Designing a minibinder against ribonuclease VapC

The target was ribonuclease VapC from the PVC group.

Target sequence: MKLLDTSVLIHLQREWTRDEDGPVHAYLRDHGSEEFSISVITSLEFLEGYAQVAEGERFLEPFPQIEVTRGVARSASRIRRSLRQRGEMIGDFDILIAATALVAGVPLVTDNTQHFERVEGLVMERYR

Starting minibinder: VELRIPRSQALLQLRLGQHTLRRAQRRGEPVSEASIRLLFRLLAAVTAAEPDEDVDLSAEELYAAYRRSPDMFGGLGPMAKENLRRAAQ

In silico complex, binder last:
């Protein structure tokens, strides 16, 4: 199982809107033996862009959603403290997504490696 | 021979395949009958299953569709081939 970050879903939506079989589409197709999940935080960010929430929810239906548990919250707290002490802060939603991947013990699929590489122990995978 | 996968995984592959089919149709590009049949089988399987259920798919149909359209079923095709190989032992 792998966790998709919010940018991956936005890129997939853009590829499909532009009538493309682009790099995200190809990656998901070629890794069809994998389950792909998202954080509920990704659901929050993605649905924010929809005037009709039901359309966004239909797009997200193939992706199981992982809750922000107490364990995820504790992991996010440790990450946030470490990043602040190093002067390398990233957004709070990215911290929660990274904590979700760490607690689940799964790779995070992202193209935003310069932000997520700051999170210690996070395994990242690029779709291109 | 059957290939058993989570409904969410089948639904993702259905959505990817439907997009590729629509794109090919708009561009006047041919799509094999095996690929179209597999998309209908995926749709039927996903529609019949509860959200937390697995779906059962024909490994023979998947592999036949994959050979004709590797760019539609790239992830499912190899899984189907492996299931057929195991069943032949």
């Amino acid at each position: 199982m792998k966790l998709l970050d919010t940018s991956v879903l936005i890129h997939l939506q853009r590829e499909w809107t532009r009538d493309e079989d682009g790099p995200v589409h190809a990656y998901l197709r070629d890794h069809g033996s994998e389950e792909f999940s998202i954080s509920v935080i990704t659901s929050l960010e993605f649905l924010e862009g929809y005037a009709q929430v039901a359309e966004g929810e239909r797009f997200l239906e193939p992706f199981p959603q992982i809750e922000v548990t107490r364990g995820v919250a504790r992991s996010a707290s440790r990450i946030r403290r470490s990043l602040r002490q190093r002067g390398e802060m990233i957004g709070d939603f990215d911290i929660l997504i990274a904590a979700t991947a760490l607690v689940a013990g799964v790779p995070l699929v992202t193209d935003n490696t310069q932000h997520f590489e700051r999170v210690e122990g996070l395994v990242m995978e690029r779709y291109r | 021979v059957e290939l058993r996968i989570p409904r969410s995984q089948a639904l993702l592959q259905l959505r990817l395949g439907q997009h590729t089919l629509r794109r090919a149709q708009r561009r006047g590009e041919p799509v094999s009958e095996a690929s179209i049949r597999l998309l209908f089988r995926l749709l039927a399987a996903v529609t019949a299953a509860e959200p937390d259920e697995d779906v059962d798919l024909s490994a023979e149909e998947l592999y036949a569709a994959y050979r004709r359209s590797p760019d539609m079923f790239g992830g499912l095709g190899p899984m189907a081939k492996e299931n057929l190989r195991r069943a032949a032992q």

All structures and binding effects here were predicted from computer models of the interface, and none was measured.

Candidate 1. Arg15Trp + Thr20His made the binder a much poorer predicted binder than the starting design, which remained the running best. In the binder's first helix, Arg15 had formed a salt bridge with target Glu61 and a hydrogen bond to the backbone of target Arg58. Tryptophan lay against the target's Leu12, Trp16 and Phe59 but made neither polar link. Further along the helix, Thr20 had been hydrogen bonded to target His25, whereas histidine found no lasting partner. The new aromatic packing probably could not repay the lost polar contacts, although the cost could not be divided between the substitutions.

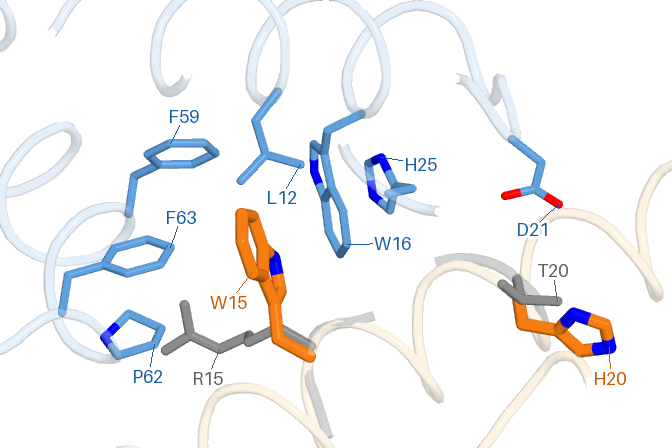
Arg15Trp + Thr20His near target Leu12, Trp16, His25 and Phe59, with old side chains in gray, new ones in orange and target residues in blue. Throughout, dashed lines are the polar contacts of just the one model drawn; a bond that most other predictions lack is treated as absent in the text.

Candidate 2. With Pro6Val, predicted affinity decreased sharply. Pro6, in the strand just before the binder's first helix, had rested against target Glu35, and valine did not hold that contact. Backbone hydrogen bonds also disappeared elsewhere, between binder Gln9 and target Gly32 and from binder Asp71 and Gly75 to target Arg29. Since the proline ring restricts the backbone, it may have helped to position a much wider stretch of the interface than it touched.

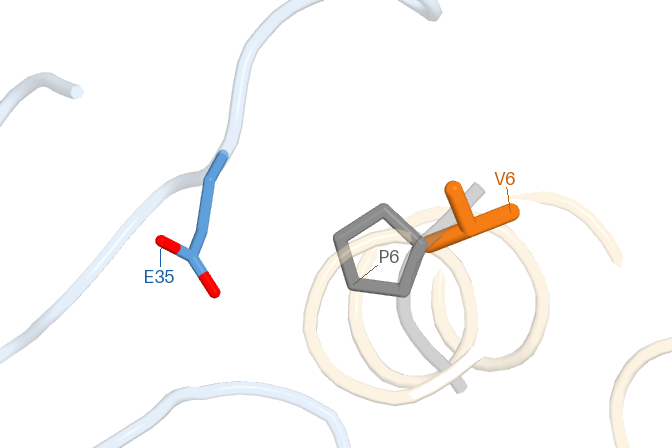
Pro6Val beside target Glu35.

Candidate 3. His19Glu + Arg27His was expected to give a far weaker binder. The complex could not be modelled reliably, so the new contacts were unknown. Binder His19, in the first helix, had nestled against target Trp16, Asp19 and His25 while hydrogen bonding to target Asp21 and the backbone of target Glu20. Binder Arg27 had had no stable partner. Bringing a negative charge to that acidic loop was a plausible cause, but the glutamate was never tested alone.

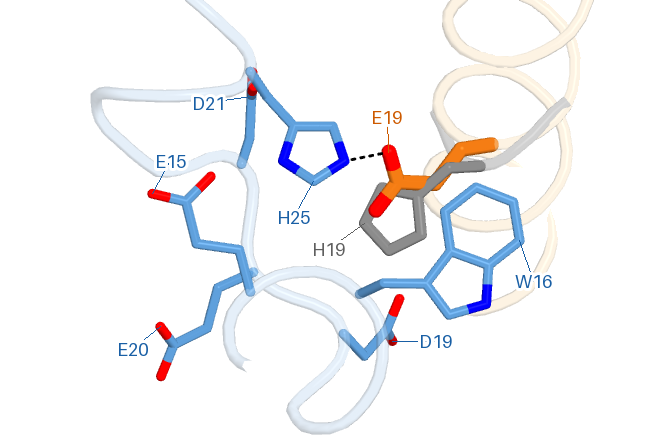
His19Glu among target Trp16, Asp19, Glu20, Asp21 and His25.

Candidate 4. Thr47Ser left predicted affinity essentially unchanged, and it was not carried forward. Position 47 lay in the binder's second helix, where neither residue made a lasting contact with the target. Removing a methyl group there while keeping the hydroxyl apparently mattered little.

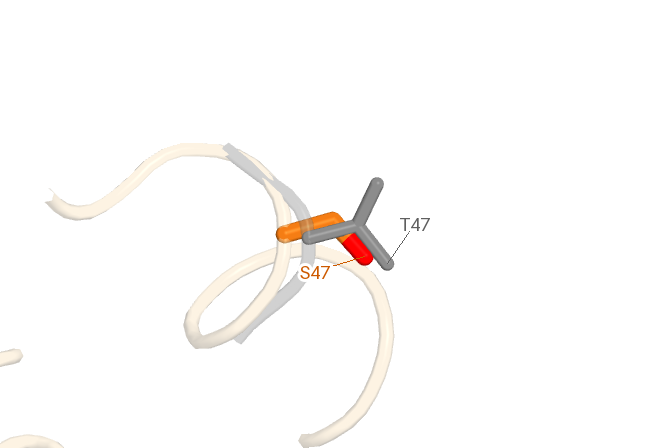
Thr47Ser, with no target residue near enough to be drawn.

Candidate 5. Ala44Glu + Met79Gln brought a large decrease in predicted affinity. Position 44, in the binder's second helix, stayed clear of the target before and after. Met79, in the fourth helix, had leaned on target Ser33, and the more polar glutamine lost that contact. Binder Leu16 also came away from target Trp16 and Arg29, and binder Gln13 lost its hydrogen bond to the backbone of target Leu28. These losses in the first helix suggested that the binder had shifted, and either substitution could have been responsible.

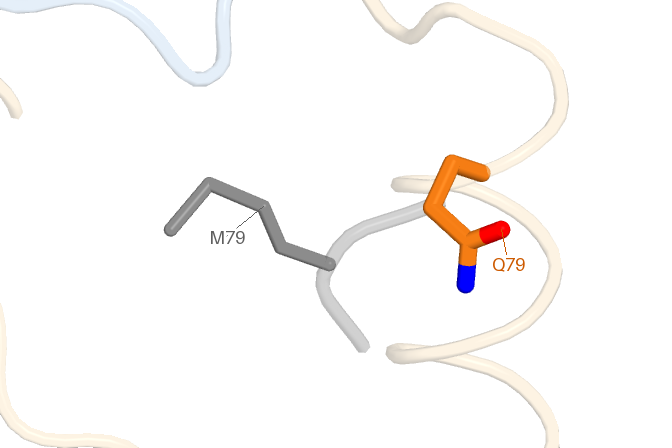
Met79Gln, with the earlier binder overlaid on the new pose and no target residue near enough to be drawn.

Candidate 6. Ser8Val + Met79Leu produced a much poorer predicted binder. Locally, little looked amiss: valine, early in the binder's first helix, kept serine's contact with target Pro64 and added target Pro62, while leucine still met target Ser33. However, binder Pro6 left target Glu35, and hydrogen bonds were lost from binder His19 to target Asp21 and from binder Thr20 to target His25. One or both substitutions may have reseated the helix, gaining nonpolar contact at one end at the expense of polar contacts further along.

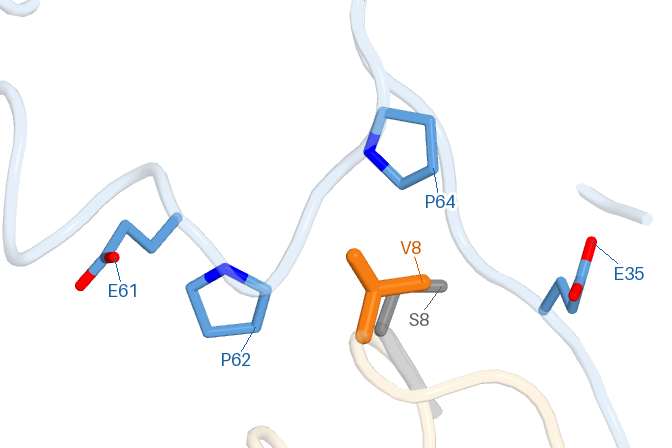
Ser8Val near target Glu35, Glu61, Pro62 and Pro64.

Candidate 7. With Ser35Ala + Phe40Arg, predicted affinity increased, and this design became the running best. Both positions belonged to the binder's second helix, and neither engaged the target in a sustained way before or after, so the contacts did not explain the gain. Alanine generally favors a helix more than serine does, and arginine suits solvent exposure better than phenylalanine. An effect on the binder's own structure was therefore conceivable, but neither substitution could be credited separately.

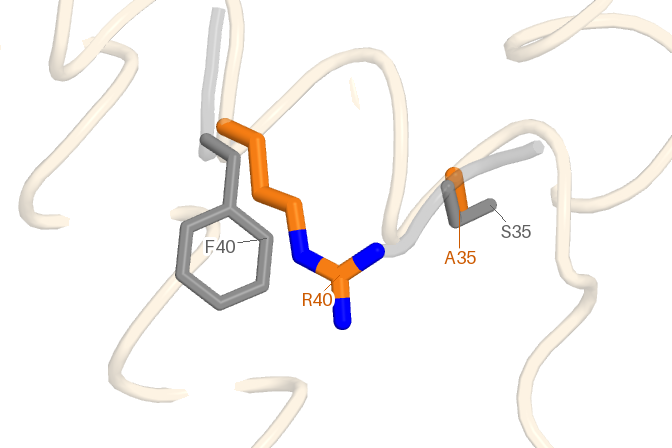
Ser35Ala + Phe40Arg, with no target residue close enough to appear.

Candidate 8. Pro78Glu, added to that design, gave a better predicted binder and was carried forward as the new running best. Neither residue at position 78, in the binder's fourth helix, held a contact with the target. Elsewhere, binder Ser8 actually lost a hydrogen bond to target Glu35, and binder Arg15 lost its packing against target Trp16, so direct contacts did not account for the improvement. Glutamate supplies the backbone hydrogen that proline lacks, and it may have let this helix form more regularly.

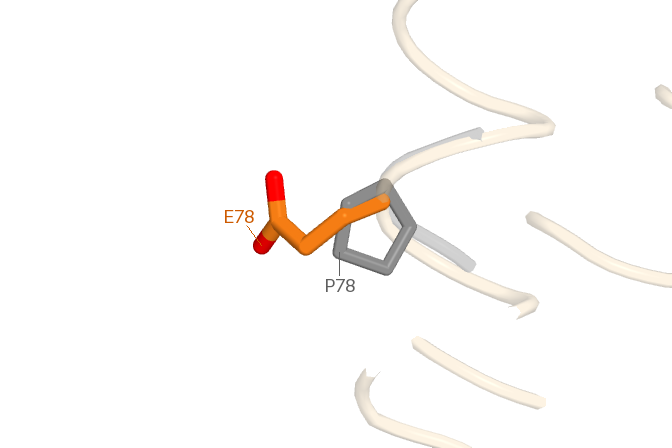
Pro78Glu, with no target residue within drawing distance.

Candidate 9. Arg7Asn + Leu76Glu was expected to bind far more weakly than the running best. Arg7, at the beginning of the binder's first helix, had formed a salt bridge with target Glu61, which the shorter, neutral asparagine could not replace. In the fourth helix, glutamate still lay against target Gly32, as Leu76 had, but placed a charge where a nonpolar side chain had been. Binder Gln9 also lost contacts with target Ser33 and Glu34. Both the missing salt bridge and the new charge were reasonable suspects.

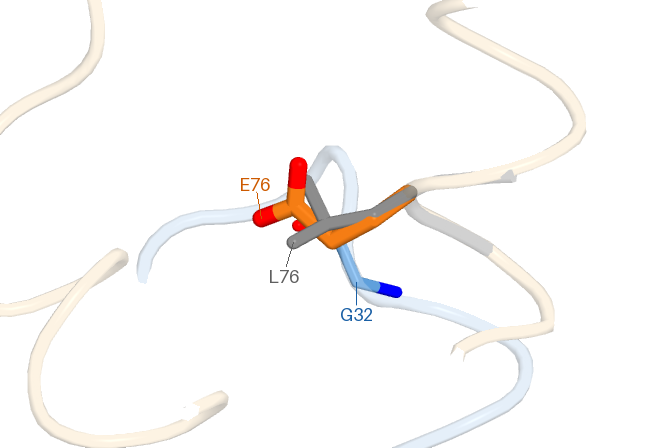
Leu76Glu beside target Gly32.

Candidate 10. Arg27Asn made no appreciable difference to predicted affinity and was not kept. Binder Arg27, late in the first helix, had only grazed target Asp19, and asparagine had no regular partner. This arginine thus seemed dispensable, which strengthened the suspicion that His19Glu had caused the loss in candidate 3, although histidine at position 27 was not tried alone.

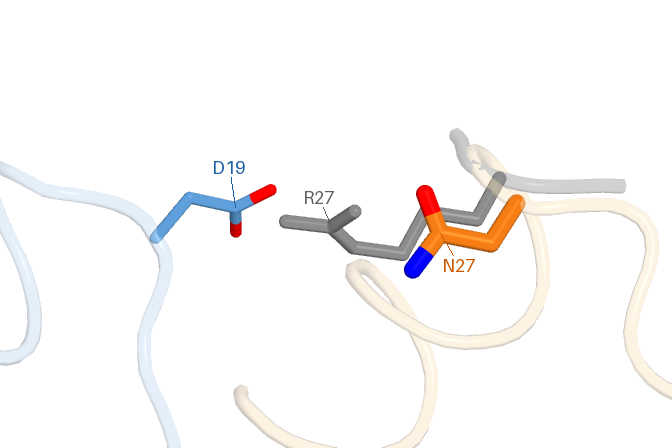
Arg27Asn near target Asp19.

Candidate 11. Predicted affinity decreased with Leu16Asn. From the middle of the binder's first helix, Leu16 had fitted against the target's Trp16, His25, Leu28 and Arg29. Asparagine still touched target Trp16 and His25, and even hydrogen bonded to the former and to the backbone of the latter, but it no longer reached target Leu28 or Arg29. Binder His19 and Thr20 also lost their hydrogen bonds to target Asp21. A polar group gives up its water when it enters an interface, and the new bonds probably could not make up for that and for the lost nonpolar packing.

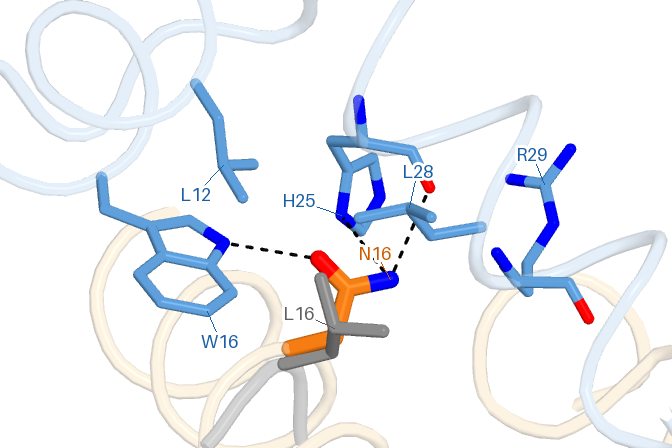
Leu16Asn among target Leu12, Trp16, His25, Leu28 and Arg29.

Candidate 12. Arg15Met was a poorer predicted binder than the running best. Methionine settled against target Trp16 and Pro62, but it could not reproduce arginine's salt bridge with target Glu61 or its hydrogen bond to the backbone of target Arg58. This time the substitution at binder position 15 stood alone. Along with the tryptophan of candidate 1, it suggested that the site needed arginine's charged, hydrogen-donating tip more than extra nonpolar surface.

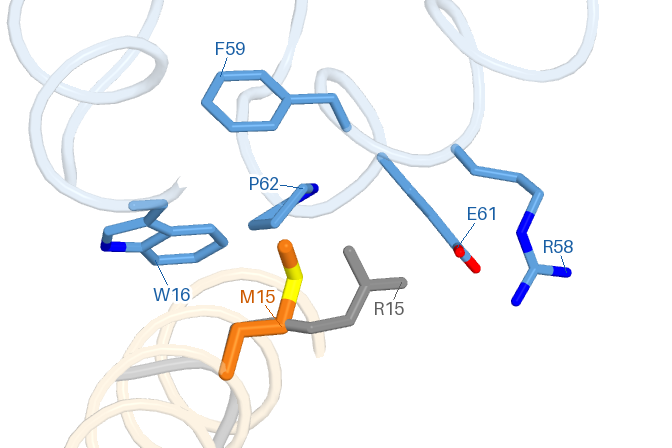
Arg15Met near target Trp16, Arg58, Phe59, Glu61 and Pro62.

Candidate 13. Leu3Ile gave about the same predicted affinity, so the running best stood. Neither side chain, in the binder's opening strand, made a persistent contact with the target. Exchanging one hydrophobic isomer for another appeared to be tolerated there.

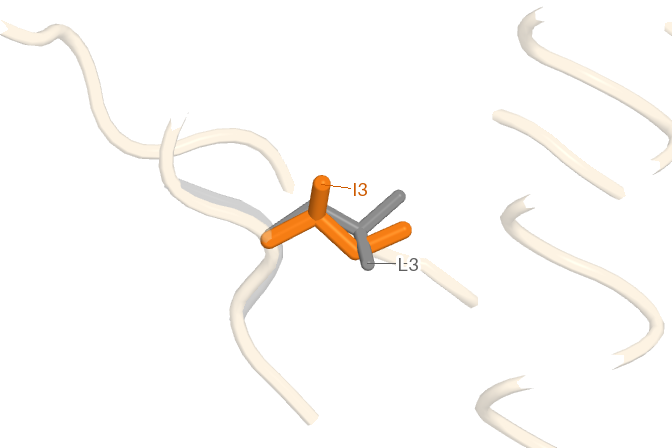
Leu3Ile, with no target residue near enough to be shown.

Candidate 14. Thr20Gly was expected to make a weaker binder. In the running best, binder Thr20 was hydrogen bonded to target Asp21 and His25, and glycine, having no side chain, kept neither bond. Binder His19 also lost its bond to target Asp21, and binder Leu16 came away from target Trp16. The missing hydroxyl was a likely cause, consistent with histidine's lack of a partner here in candidate 1. Glycine's flexibility may also have loosened the first helix.

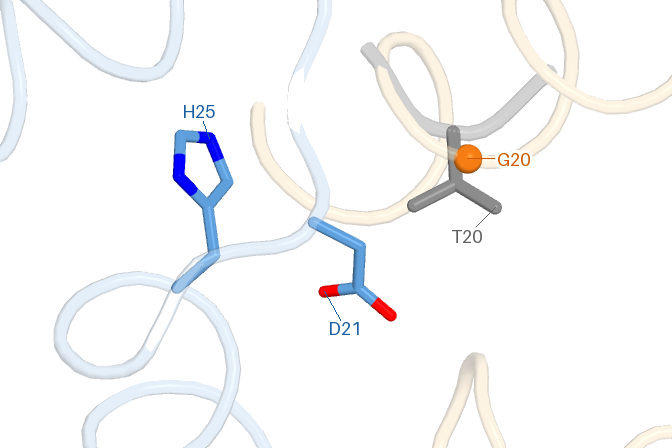
Thr20Gly beside target Asp21 and His25.

Candidate 15. With Leu16Ile, predicted affinity held roughly level, and leucine was retained. Isoleucine met the same target residues as leucine: Trp16, His25, Leu28 and Arg29. Binder Thr20 lost its hydrogen bond to target Asp21, while binder Arg15 gained packing against target Trp16 and Pro62. Set beside the asparagine of candidate 11, this suggested that size and nonpolar character mattered more at binder position 16 than the exact branching.

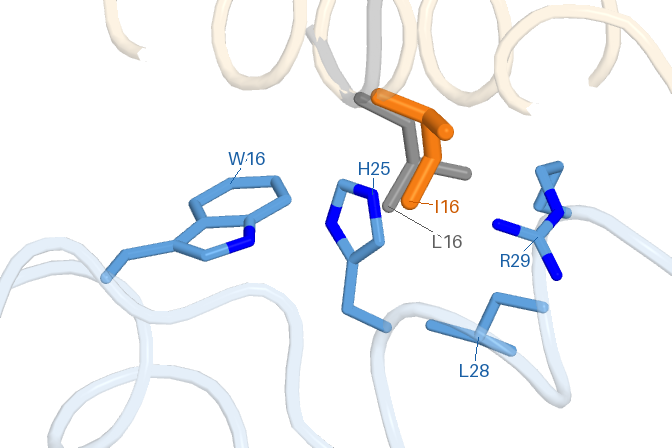
Leu16Ile among target Trp16, His25, Leu28 and Arg29.

Candidate 16. Gln9Asn + Leu12Val decreased predicted affinity. Each substitution shortened a side chain in the binder's first helix. Asparagine kept glutamine's hydrogen bond to the backbone of target Gly32 and its contact with target Glu35, but lost the bond to the backbone of target Ser33 and the contact with target Glu34. Valine still touched target Pro62 and Phe63 but fell short of target Leu28. The salt bridge from binder Arg7 to target Glu61 also disappeared. Reach seemed to matter here, though the two shortenings could not be judged separately.

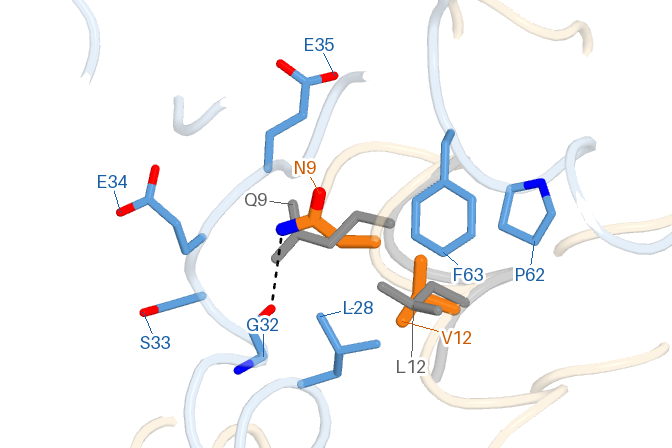
Gln9Asn + Leu12Val near target Leu28, Gly32, Ser33, Glu34, Glu35, Pro62 and Phe63.

Candidate 17. Leu11Phe + Gly74Asp yielded a poorer predicted binder. Phenylalanine, in the binder's first helix, lay against target Glu61 and Pro62 just as leucine had. In the fourth helix, Gly74 had only brushed target Arg29 and Asp30. Aspartate formed a salt bridge with that arginine but also sat close to the like charge of target Asp30. Meanwhile, binder Arg7 lost its salt bridge with target Glu61, and binder His19 and Thr20 lost their bonds to target Asp21. Charge repulsion, the bulkier ring or both may have outweighed the new attraction.

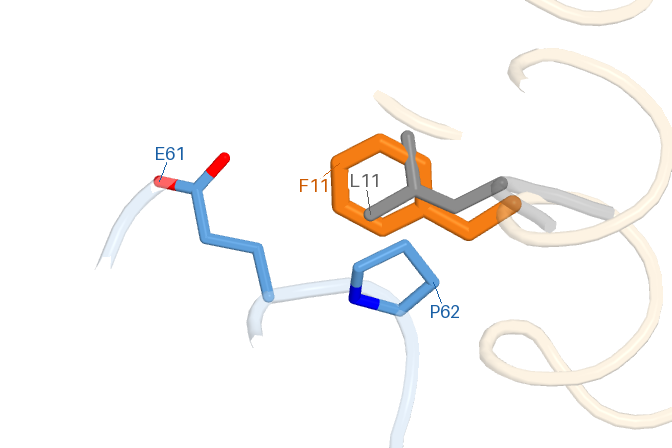
Leu11Phe beside target Glu61 and Pro62.

Candidate 18. Gly74Ser left the design about as good a predicted binder as the running best, and it was not adopted. Where the binder's glycine had made only glancing contact, serine hydrogen bonded to target Arg29 and Asp30. A neutral hydroxyl can pair with either charge, avoiding the repulsion that aspartate faced. The bonds brought no evident gain, perhaps because they merely replaced bonds to water.

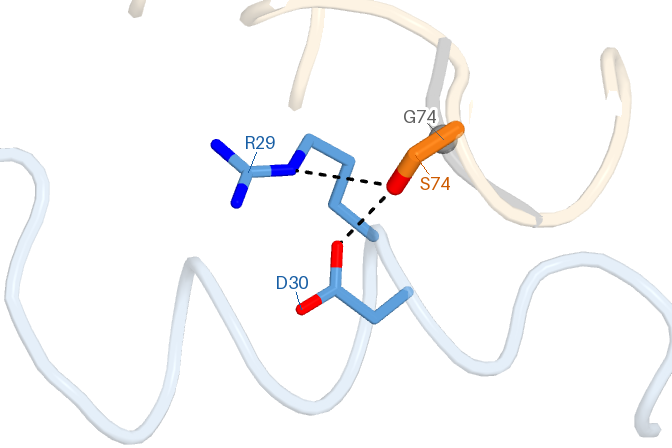
Gly74Ser beside target Arg29 and Asp30.

Candidate 19. Leu16Ala + Asp71Pro caused a large decrease in predicted affinity. Alanine only skimmed target His25 and Arg29, giving up leucine's contacts with target Trp16 and Leu28. Binder His19 lost its hydrogen bond to target Asp21, and binder Thr20 lost its bonds to target Asp21 and His25. Proline, in a binder loop, preserved the backbone hydrogen bond that Asp71 had made to target Arg29. The shrunken side chain at position 16 was the likelier cause and agreed with the other variants there, but a contribution from proline could not be excluded.

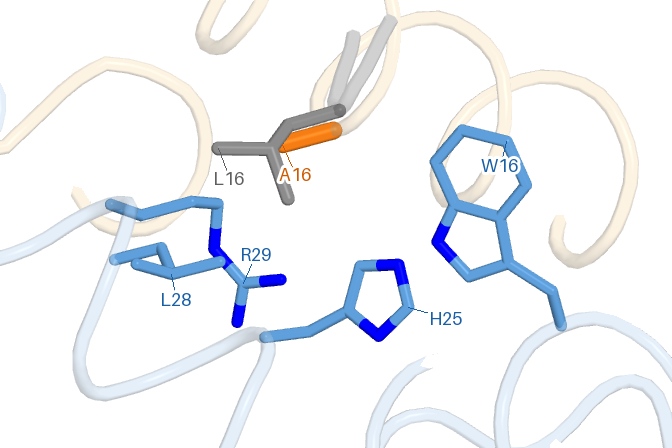
Leu16Ala among target Trp16, His25, Leu28 and Arg29.

The best design overall was candidate 8, carrying Ser35Ala + Phe40Arg + Pro78Glu. It was a far better predicted binder than the starting design, and its interface was modelled with confidence.

Final minibinder: VELRIPRSQALLQLRLGQHTLRRAQRRGEPVSEAAIRLLRRLLAAVTAAEPDEDVDLSAEELYAAYRRSPDMFGGLGEMAKENLRRAAQ

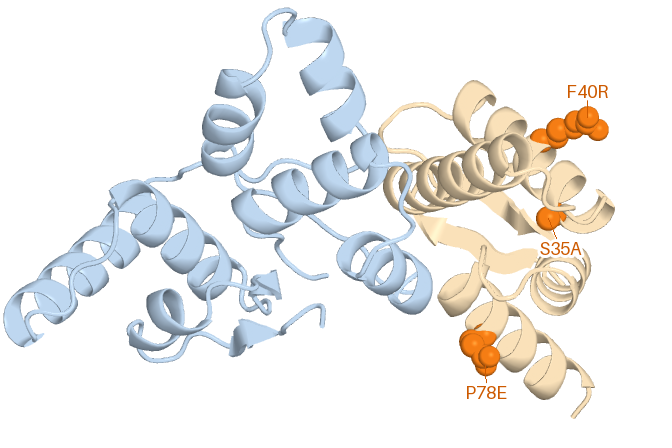
The whole final complex, with the target in pale blue, the binder in pale orange and the side chains that differ from the start as orange spheres.

For this target, the predictions favored a binder whose first helix combined a nonpolar center with polar anchors. Binder position 16 called for leucine or isoleucine against target Trp16, His25, Leu28 and Arg29, with binder Leu11 and Leu12 covering the patch around target Pro62. Arginine was preferred at binder position 15, and probably at 7, to pair with target Glu61. Binder Pro6 and Gln9 met the target loop from Gly32 to Glu35, while binder His19, Thr20, Arg23 and Arg26 supplied polar and positive partners for the acidic loop from Asp19 to Asp21. Binder Asp71 and Gly75 held target Arg29 through their backbones, supported by binder Leu76 and Met79 against target Gly32 and Ser33.

The predictions argued against replacing binder Pro6, trading Arg15 for a nonpolar residue, making position 16 polar or stripping the side chain from Thr20. Less certainly, since the substitutions came in pairs, they discouraged shortening binder residues 9, 12 and 16 or placing negative charge near the target's acidic residues. Added hydrogen bonds did not by themselves raise predicted affinity. The predicted gains came from preserving the main contacts while changing residues in the binder's second and fourth helices that had no direct hold on the target.